Researcher: The target is the enamine deaminase RidA from unclassified Candidatus Rokubacteria: MTIKAHQDLPPPSAPYAQVVRAGNLVFVSGAVGRDRKGHIVKNDIQAQFRQAIENTRIALEAVGAKPEHVVRVTLYLLDMRQKSALDKLRDDFFGPDWPAAVAIGVTALASPDYLVEMDAIAVIG

The starting minibinder is: SSEYEELLEMYKEAFSDEDIDEEYLIEKLEKVKNPKSEEERAYKQALAEVLEKRGVDVEAILQ

Computed backbone of the complex, before any changes:
């Protein structure tokens, strides 16, 4: 099951899937801090990450998954000094069953406005 | 209808909400000026049609 343009997610930023479910495996494309109208709060990494989390939740639910099904998450940050500001938001979303995780510092994301991006892999059942 | 027509209608629907940030749509059109696949052509055409309907000068963007 492939979703290219979910109504509650940002309008497609490029012609690729927003989320793919292949059997019990779910792959969520990198989520950034844009809402369903394409809006982003500039220069506020926590606001961006709250929206990226919400976008991830919407994508998971669209294919019958939940946050507790997430087994792997990757965070991409422009400034690793800001990672600790995201820890509580991440922990609250994933709850008691934390996924395998990595945070990586990058020189750029797809737009100069993006401070953080998150991708996720889930397993259902 | 053809796969192109289905993709075109899907992307037009995705971009049609008037509350969608116009600058965001323009940015996406600028990044797909030279489409190389049927899906990229549908994606570009949908952006162009929605933006033209809003009164944006799409030809100026694509130059």

Modeller: All structures and binding effects here are computed rather than measured, and may be mistaken.

Researcher: The first variant swaps binder Y to F at position 24 and K to V at position 28. Y24 hydrogen-bonds to the target's P11 backbone and rests against P11, R34 and G38; K28 touches target S13. Does the binder attach better?

Modeller: Yes, it is predicted to attach better, and becomes the running best. F24 loses the hydrogen bond but keeps the packing and adds target S13, which V28 also touches. Binder D17 gains a salt bridge to target K37. More nonpolar contact may help, though neither swap is isolated.

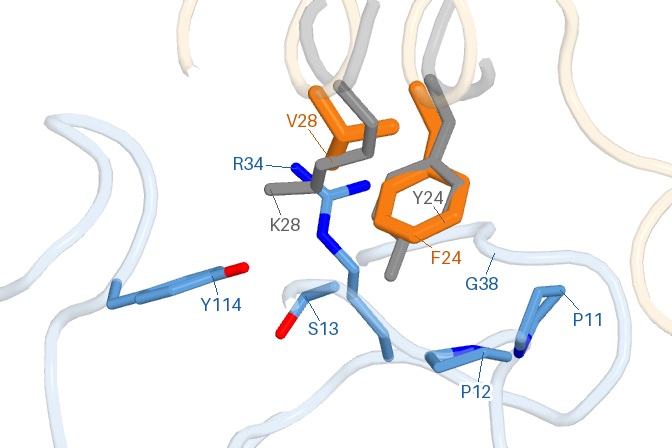
Y to F at position 24 and K to V at 28, old side chains gray and new orange, with target P11, S13 and R34 in blue. Each close-up shows one of several predicted models, with close polar atoms joined by dashes; the discussion ignores those that don't recur across predictions.

Researcher: Next come M to W at position 10, D to Y at 17, D to I at 19 and F to D at 24. M10 touches target K4, both aspartates meet target K37, and F24 covers target P11. Does binding improve, suffer or hold?

Modeller: It likely suffers badly, with no reliable pose predicted. Putting a charge against proline while removing acids beside lysine could explain it.

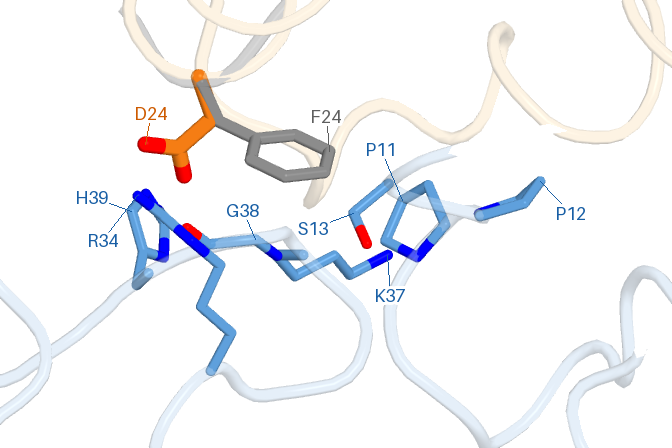
F to D at position 24, overlaid on the earlier pose, near target P11 and R34.

Researcher: Is complex formation favoured by M to D at position 10 and D to Q at 17? The methionine contacts target K4, and the aspartate pairs with target K37.

Modeller: Strongly disfavoured, in the prediction. No convincing arrangement emerges, perhaps because both nonpolar contact and a salt bridge go.

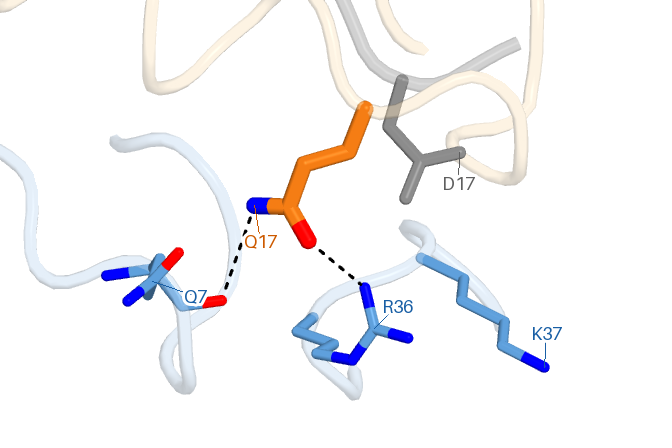
D to Q at position 17, near target R36 and K37.

Researcher: Take A to E at position 14, F to Y at 15, F to L at 24 and E to L at 27. The first three touch target P11 or P12, while E27 bonds with target R34 and S111. Is attachment better?

Modeller: No, predicted attachment is far poorer, and the pose is uncertain. Crowding the prolines or losing the salt bridge to R34 may contribute.

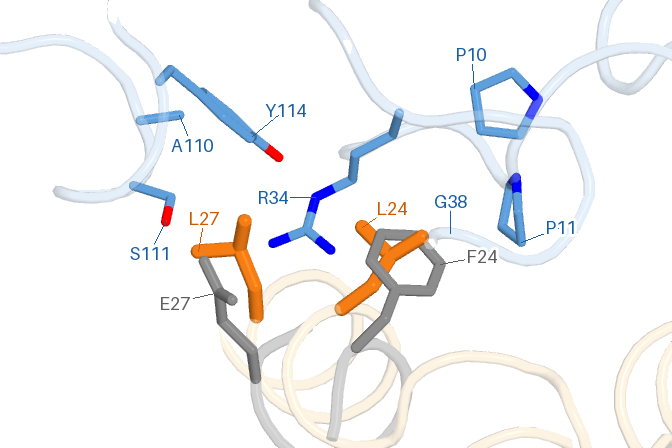
F to L at position 24 and E to L at 27, near target P11, R34 and S111.

Researcher: Estimate the effect of E to W at position 39 and Y to M at 43. E39 pairs with target K4 and touches P15. Y43 lies against target P12, A14 and P15, hydrogen-bonding to that loop's backbone.

Modeller: Binding is expected to weaken greatly. W39 touches target K4, P15 and Y16 without a salt bridge, and M43 keeps only target A14 and P15. The added bulk apparently cannot replace the charge pair and ring.

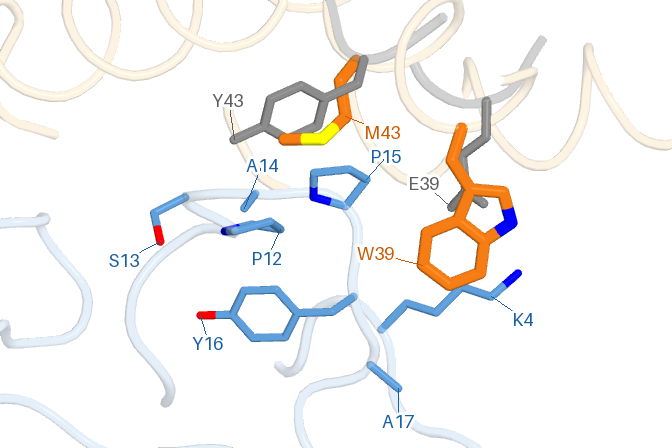
Y to M at position 43 and E to W at 39, near target K4, A14 and P15.

Researcher: Do D to W at position 17 and I to Q at 20 favour the complex? Both original residues contact target K37, and I20 also meets target P11.

Modeller: The complex is predicted to be heavily disfavoured, with no dependable pose. Polar glutamine may suit the proline poorly, and tryptophan cannot form a salt bridge.

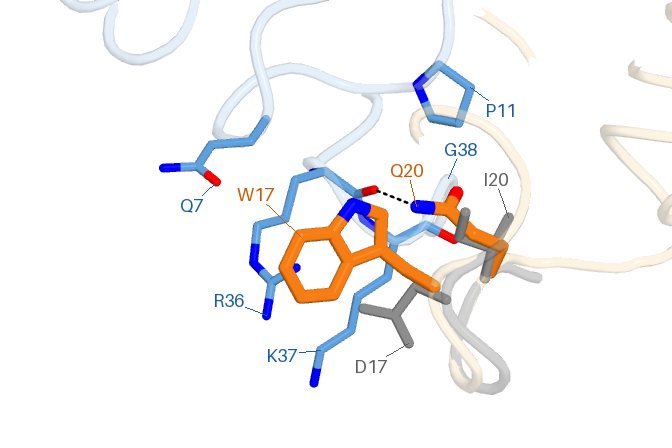
I to Q at position 20 and D to W at 17, near target P11 and K37.

Researcher: Does the binder attach better with D to N at position 17 and F to A at 24? D17 pairs with target K37; F24 spans target P11, S13, R34 and G38.

Modeller: No, much less well by prediction, and its placement is unresolved. Alanine probably leaves a gap where the ring joins two target loops, though the lost charge may matter too.

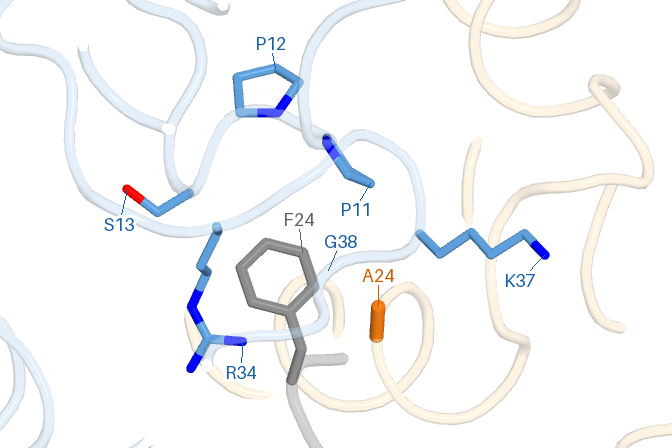
F to A at position 24, near target P11, R34 and G38.

Researcher: What do you expect from D to E at position 19 and Y to F at 43? D19 touches target K37, and Y43 hydrogen-bonds to the backbone of target P12, S13 and A14.

Modeller: Predicted binding improves, making this the running best. E19 forms a salt bridge to target K37 as binder D17 loses its own. F43 still packs against target P12, A14 and P15. Glutamate's longer reach may help, and the hydroxyl seems dispensable here.

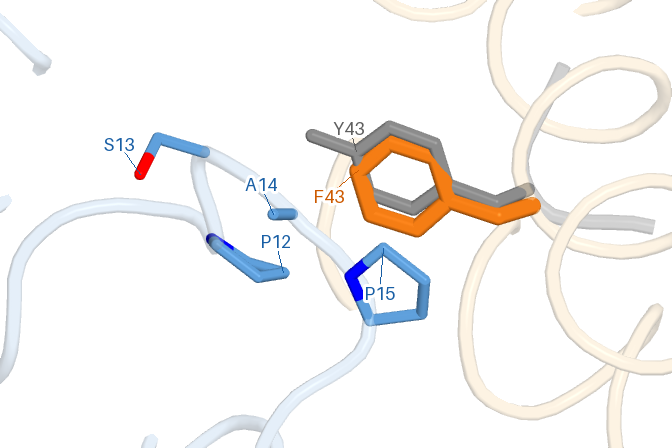
Y to F at position 43, near target P12, A14 and P15.

Researcher: Is the complex favoured by E to R at position 27 and E to K at 39? These glutamates pair with target R34 and K4, respectively.

Modeller: Sharply disfavoured, as modelled, with no trustworthy pose. Both swaps put positive charge near positive target residues, so repulsion is plausible.

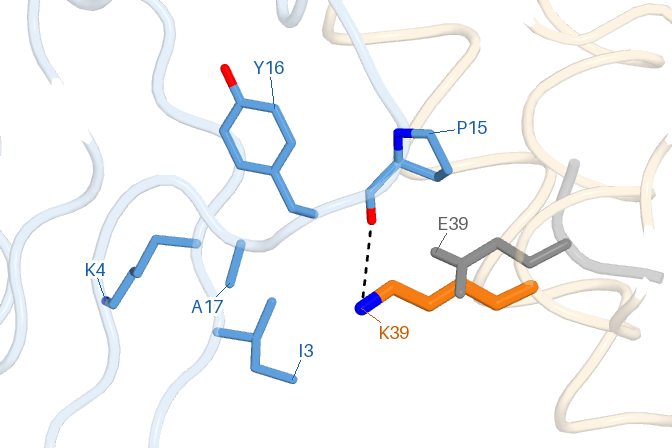
E to K at position 39, near target K4 and P15.

Researcher: Consider D to F at position 21 and F to Y at 24. D21 shares a backbone hydrogen bond with target K37 and touches H39; F24 sits against target P11 and R34. Does attachment improve?

Modeller: No, computed attachment is much worse, without a settled pose. Phenylalanine might disturb the binder's loop at 21, but this pair cannot separate the causes.

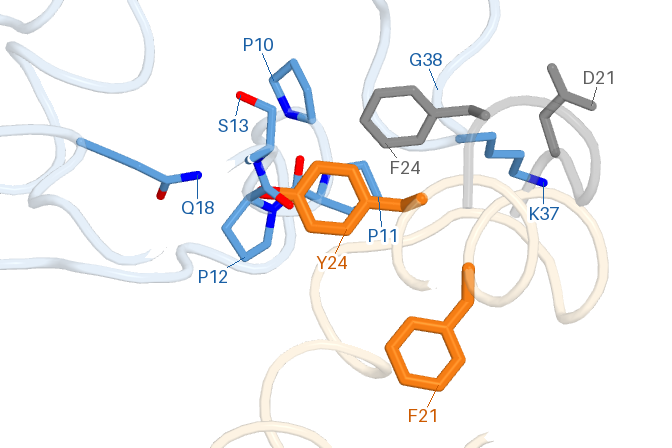
F to Y at position 24 and D to F at 21, overlaid on the earlier pose, near target P11 and K37.

Researcher: Estimate binding after E to L at position 27 and E to I at 39, which replace the partners of target R34 and K4.

Modeller: It is predicted to be severely impaired. L27 makes no lasting contact, and I39 touches only target P15. Neutral replacements also fare badly, suggesting that the salt bridges themselves matter.

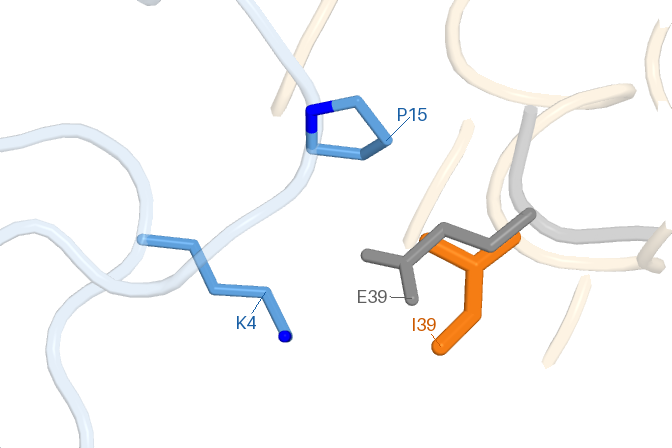
E to I at position 39, near target K4 and P15.

Researcher: What about Y to R at position 11, A to G at 14, E to R at 27 and E to H at 39? The first two touch target P12, and the acids pair with target R34 and K4. Is association favoured?

Modeller: It is computed to be strongly disfavoured, with no clear pose. Lost proline packing, lost acids and a helix loosened by glycine could all contribute.

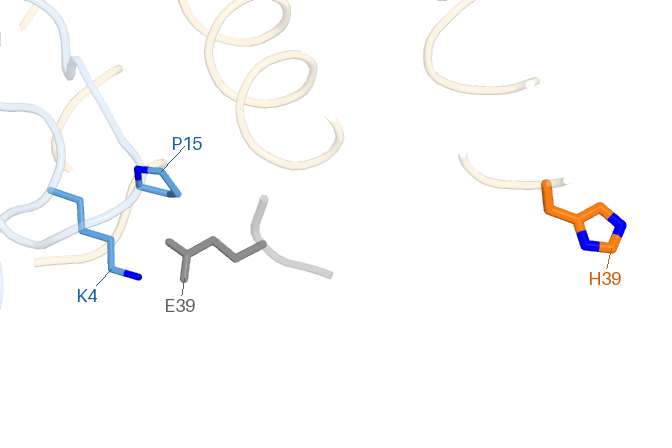
E to H at position 39, overlaid on the earlier pose, near target K4 and P15.

Researcher: Is attachment better with I to K at position 20 and D to K at 21? I20 contacts target P11 and K37; D21 meets target K37 and H39.

Modeller: No, it is predicted to be far weaker, with no reliable placement. The target's R36 and K37 probably repel the lysines.

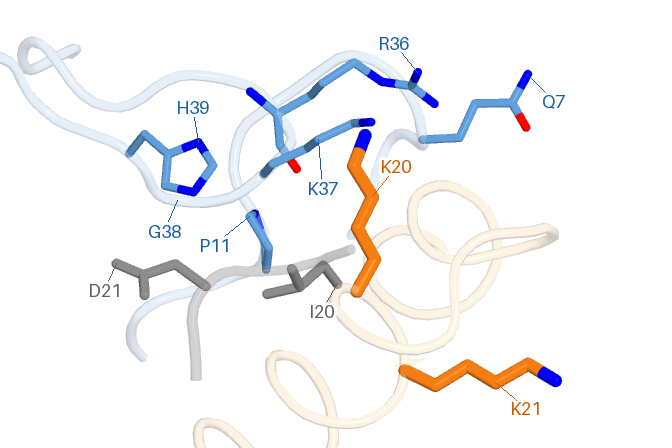
D to K at position 21 and I to K at 20, overlaid on the earlier pose, near target R36 and K37.

Researcher: How does binding fare with E to N at position 27 and F to V at 43? E27 pairs with target R34; F43 covers target P12, A14 and P15.

Modeller: Expect a large loss; the modelled pose is uncertain. Asparagine lacks the charge, and valine is probably too small to span both prolines.

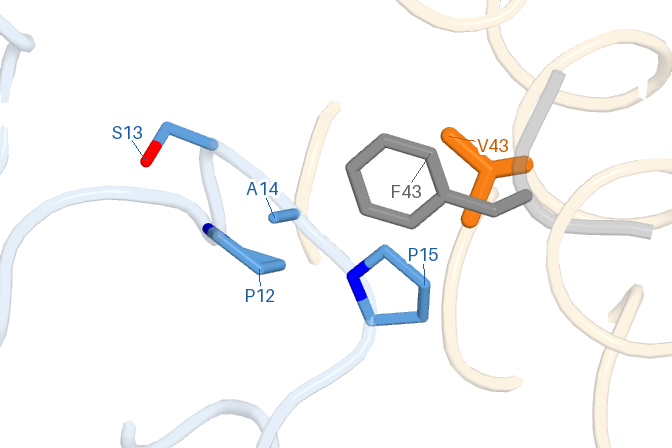
F to V at position 43, near target P12 and P15.

Researcher: Do M to D at position 10, A to L at 14, F to D at 24 and F to E at 43 favour the complex? The originals touch target K4, P12, P11 and P15, respectively.

Modeller: They greatly disfavour it in the prediction, leaving no credible pose. Acids presumably substitute poorly for rings against prolines.

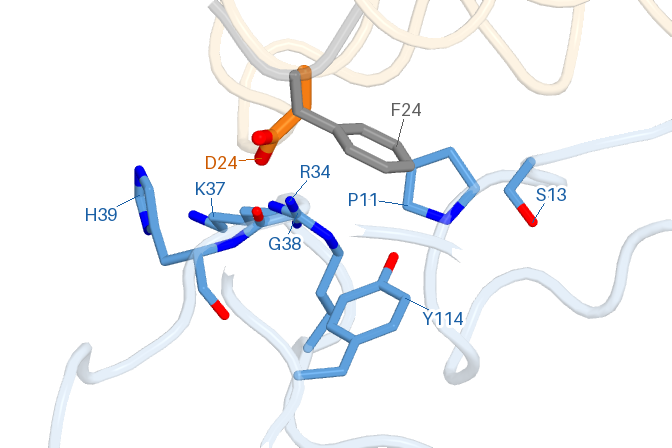
F to D at position 24, overlaid on the earlier pose, near target P11 and R34.

Researcher: Now take F to H at position 15, E to P at 18, F to Y at 24 and R to K at 41. F15 touches target P11 and P12, and F24 target P11, S13, R34 and G38; the others lack steady contacts. Does the binder attach better?

Modeller: Yes, predicted attachment is better, and this becomes the running best. H15 and Y24 keep their proline packing and hydrogen-bond to the target backbone at P12 and P11, respectively. Those bonds may help, although the swaps at 18 and 41, still without steady contacts, could contribute. Tyrosine's return suggests that the earlier loss owes more to phenylalanine at 21.

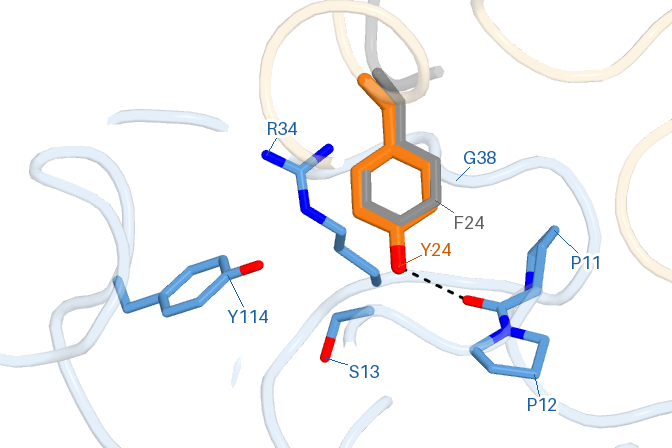
F to Y at position 24, near target P11, R34 and G38.

Researcher: Estimate the effect of D to S at position 21 and V to E at 28. D21 meets target K37 and H39, and V28 touches target S13.

Modeller: Predicted binding drops steeply. S21 keeps the backbone bond but loses target H39, E28 only grazes target S13, and binder Y24 loses its hydrogen bond. Looser packing may be responsible.

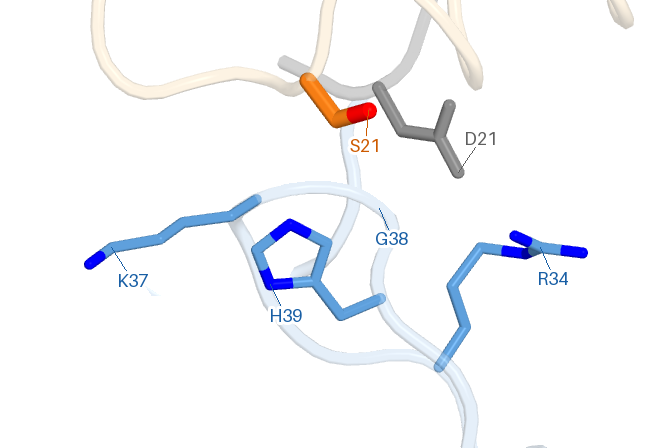
D to S at position 21, near target K37 and H39.

Researcher: Which design is best overall?

Modeller: The one carrying F to H at position 15, E to P at 18, D to E at 19, K to V at 28, R to K at 41 and Y to F at 43, with tyrosine restored at 24. It is predicted to bind far better than the start, with a confidently modelled interface: SSEYEELLEMYKEAHSDPEIDEEYLIEVLEKVKNPKSEEEKAFKQALAEVLEKRGVDVEAILQ

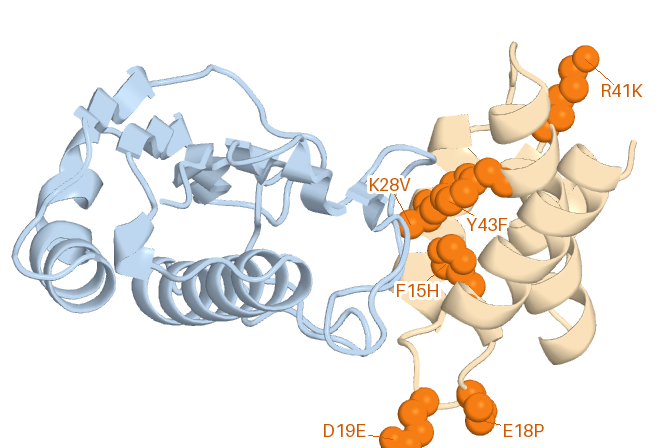
The final complex, target pale blue and binder pale orange, with side chains changed from the start as orange spheres.

Researcher: What does this target want from a binder?

Modeller: The predictions favour rings at binder positions 11, 15, 24 and 43 around the target's P11, P12 and P15, with backbone hydrogen bonds from 15 and 24. Nonpolar binder residues A14, I20 and V28 complete that packing. Glutamates at 19, 27 and 39 pair with target K37, R34 and K4, while binder D21 holds the target's loop at K37 and H39. Since the swaps come in groups, individual roles are inferred, but the predictions argue against replacing the rings at 24 and 43 with small or acidic residues, removing those glutamates, or facing the target's lysines and arginines with positive charge.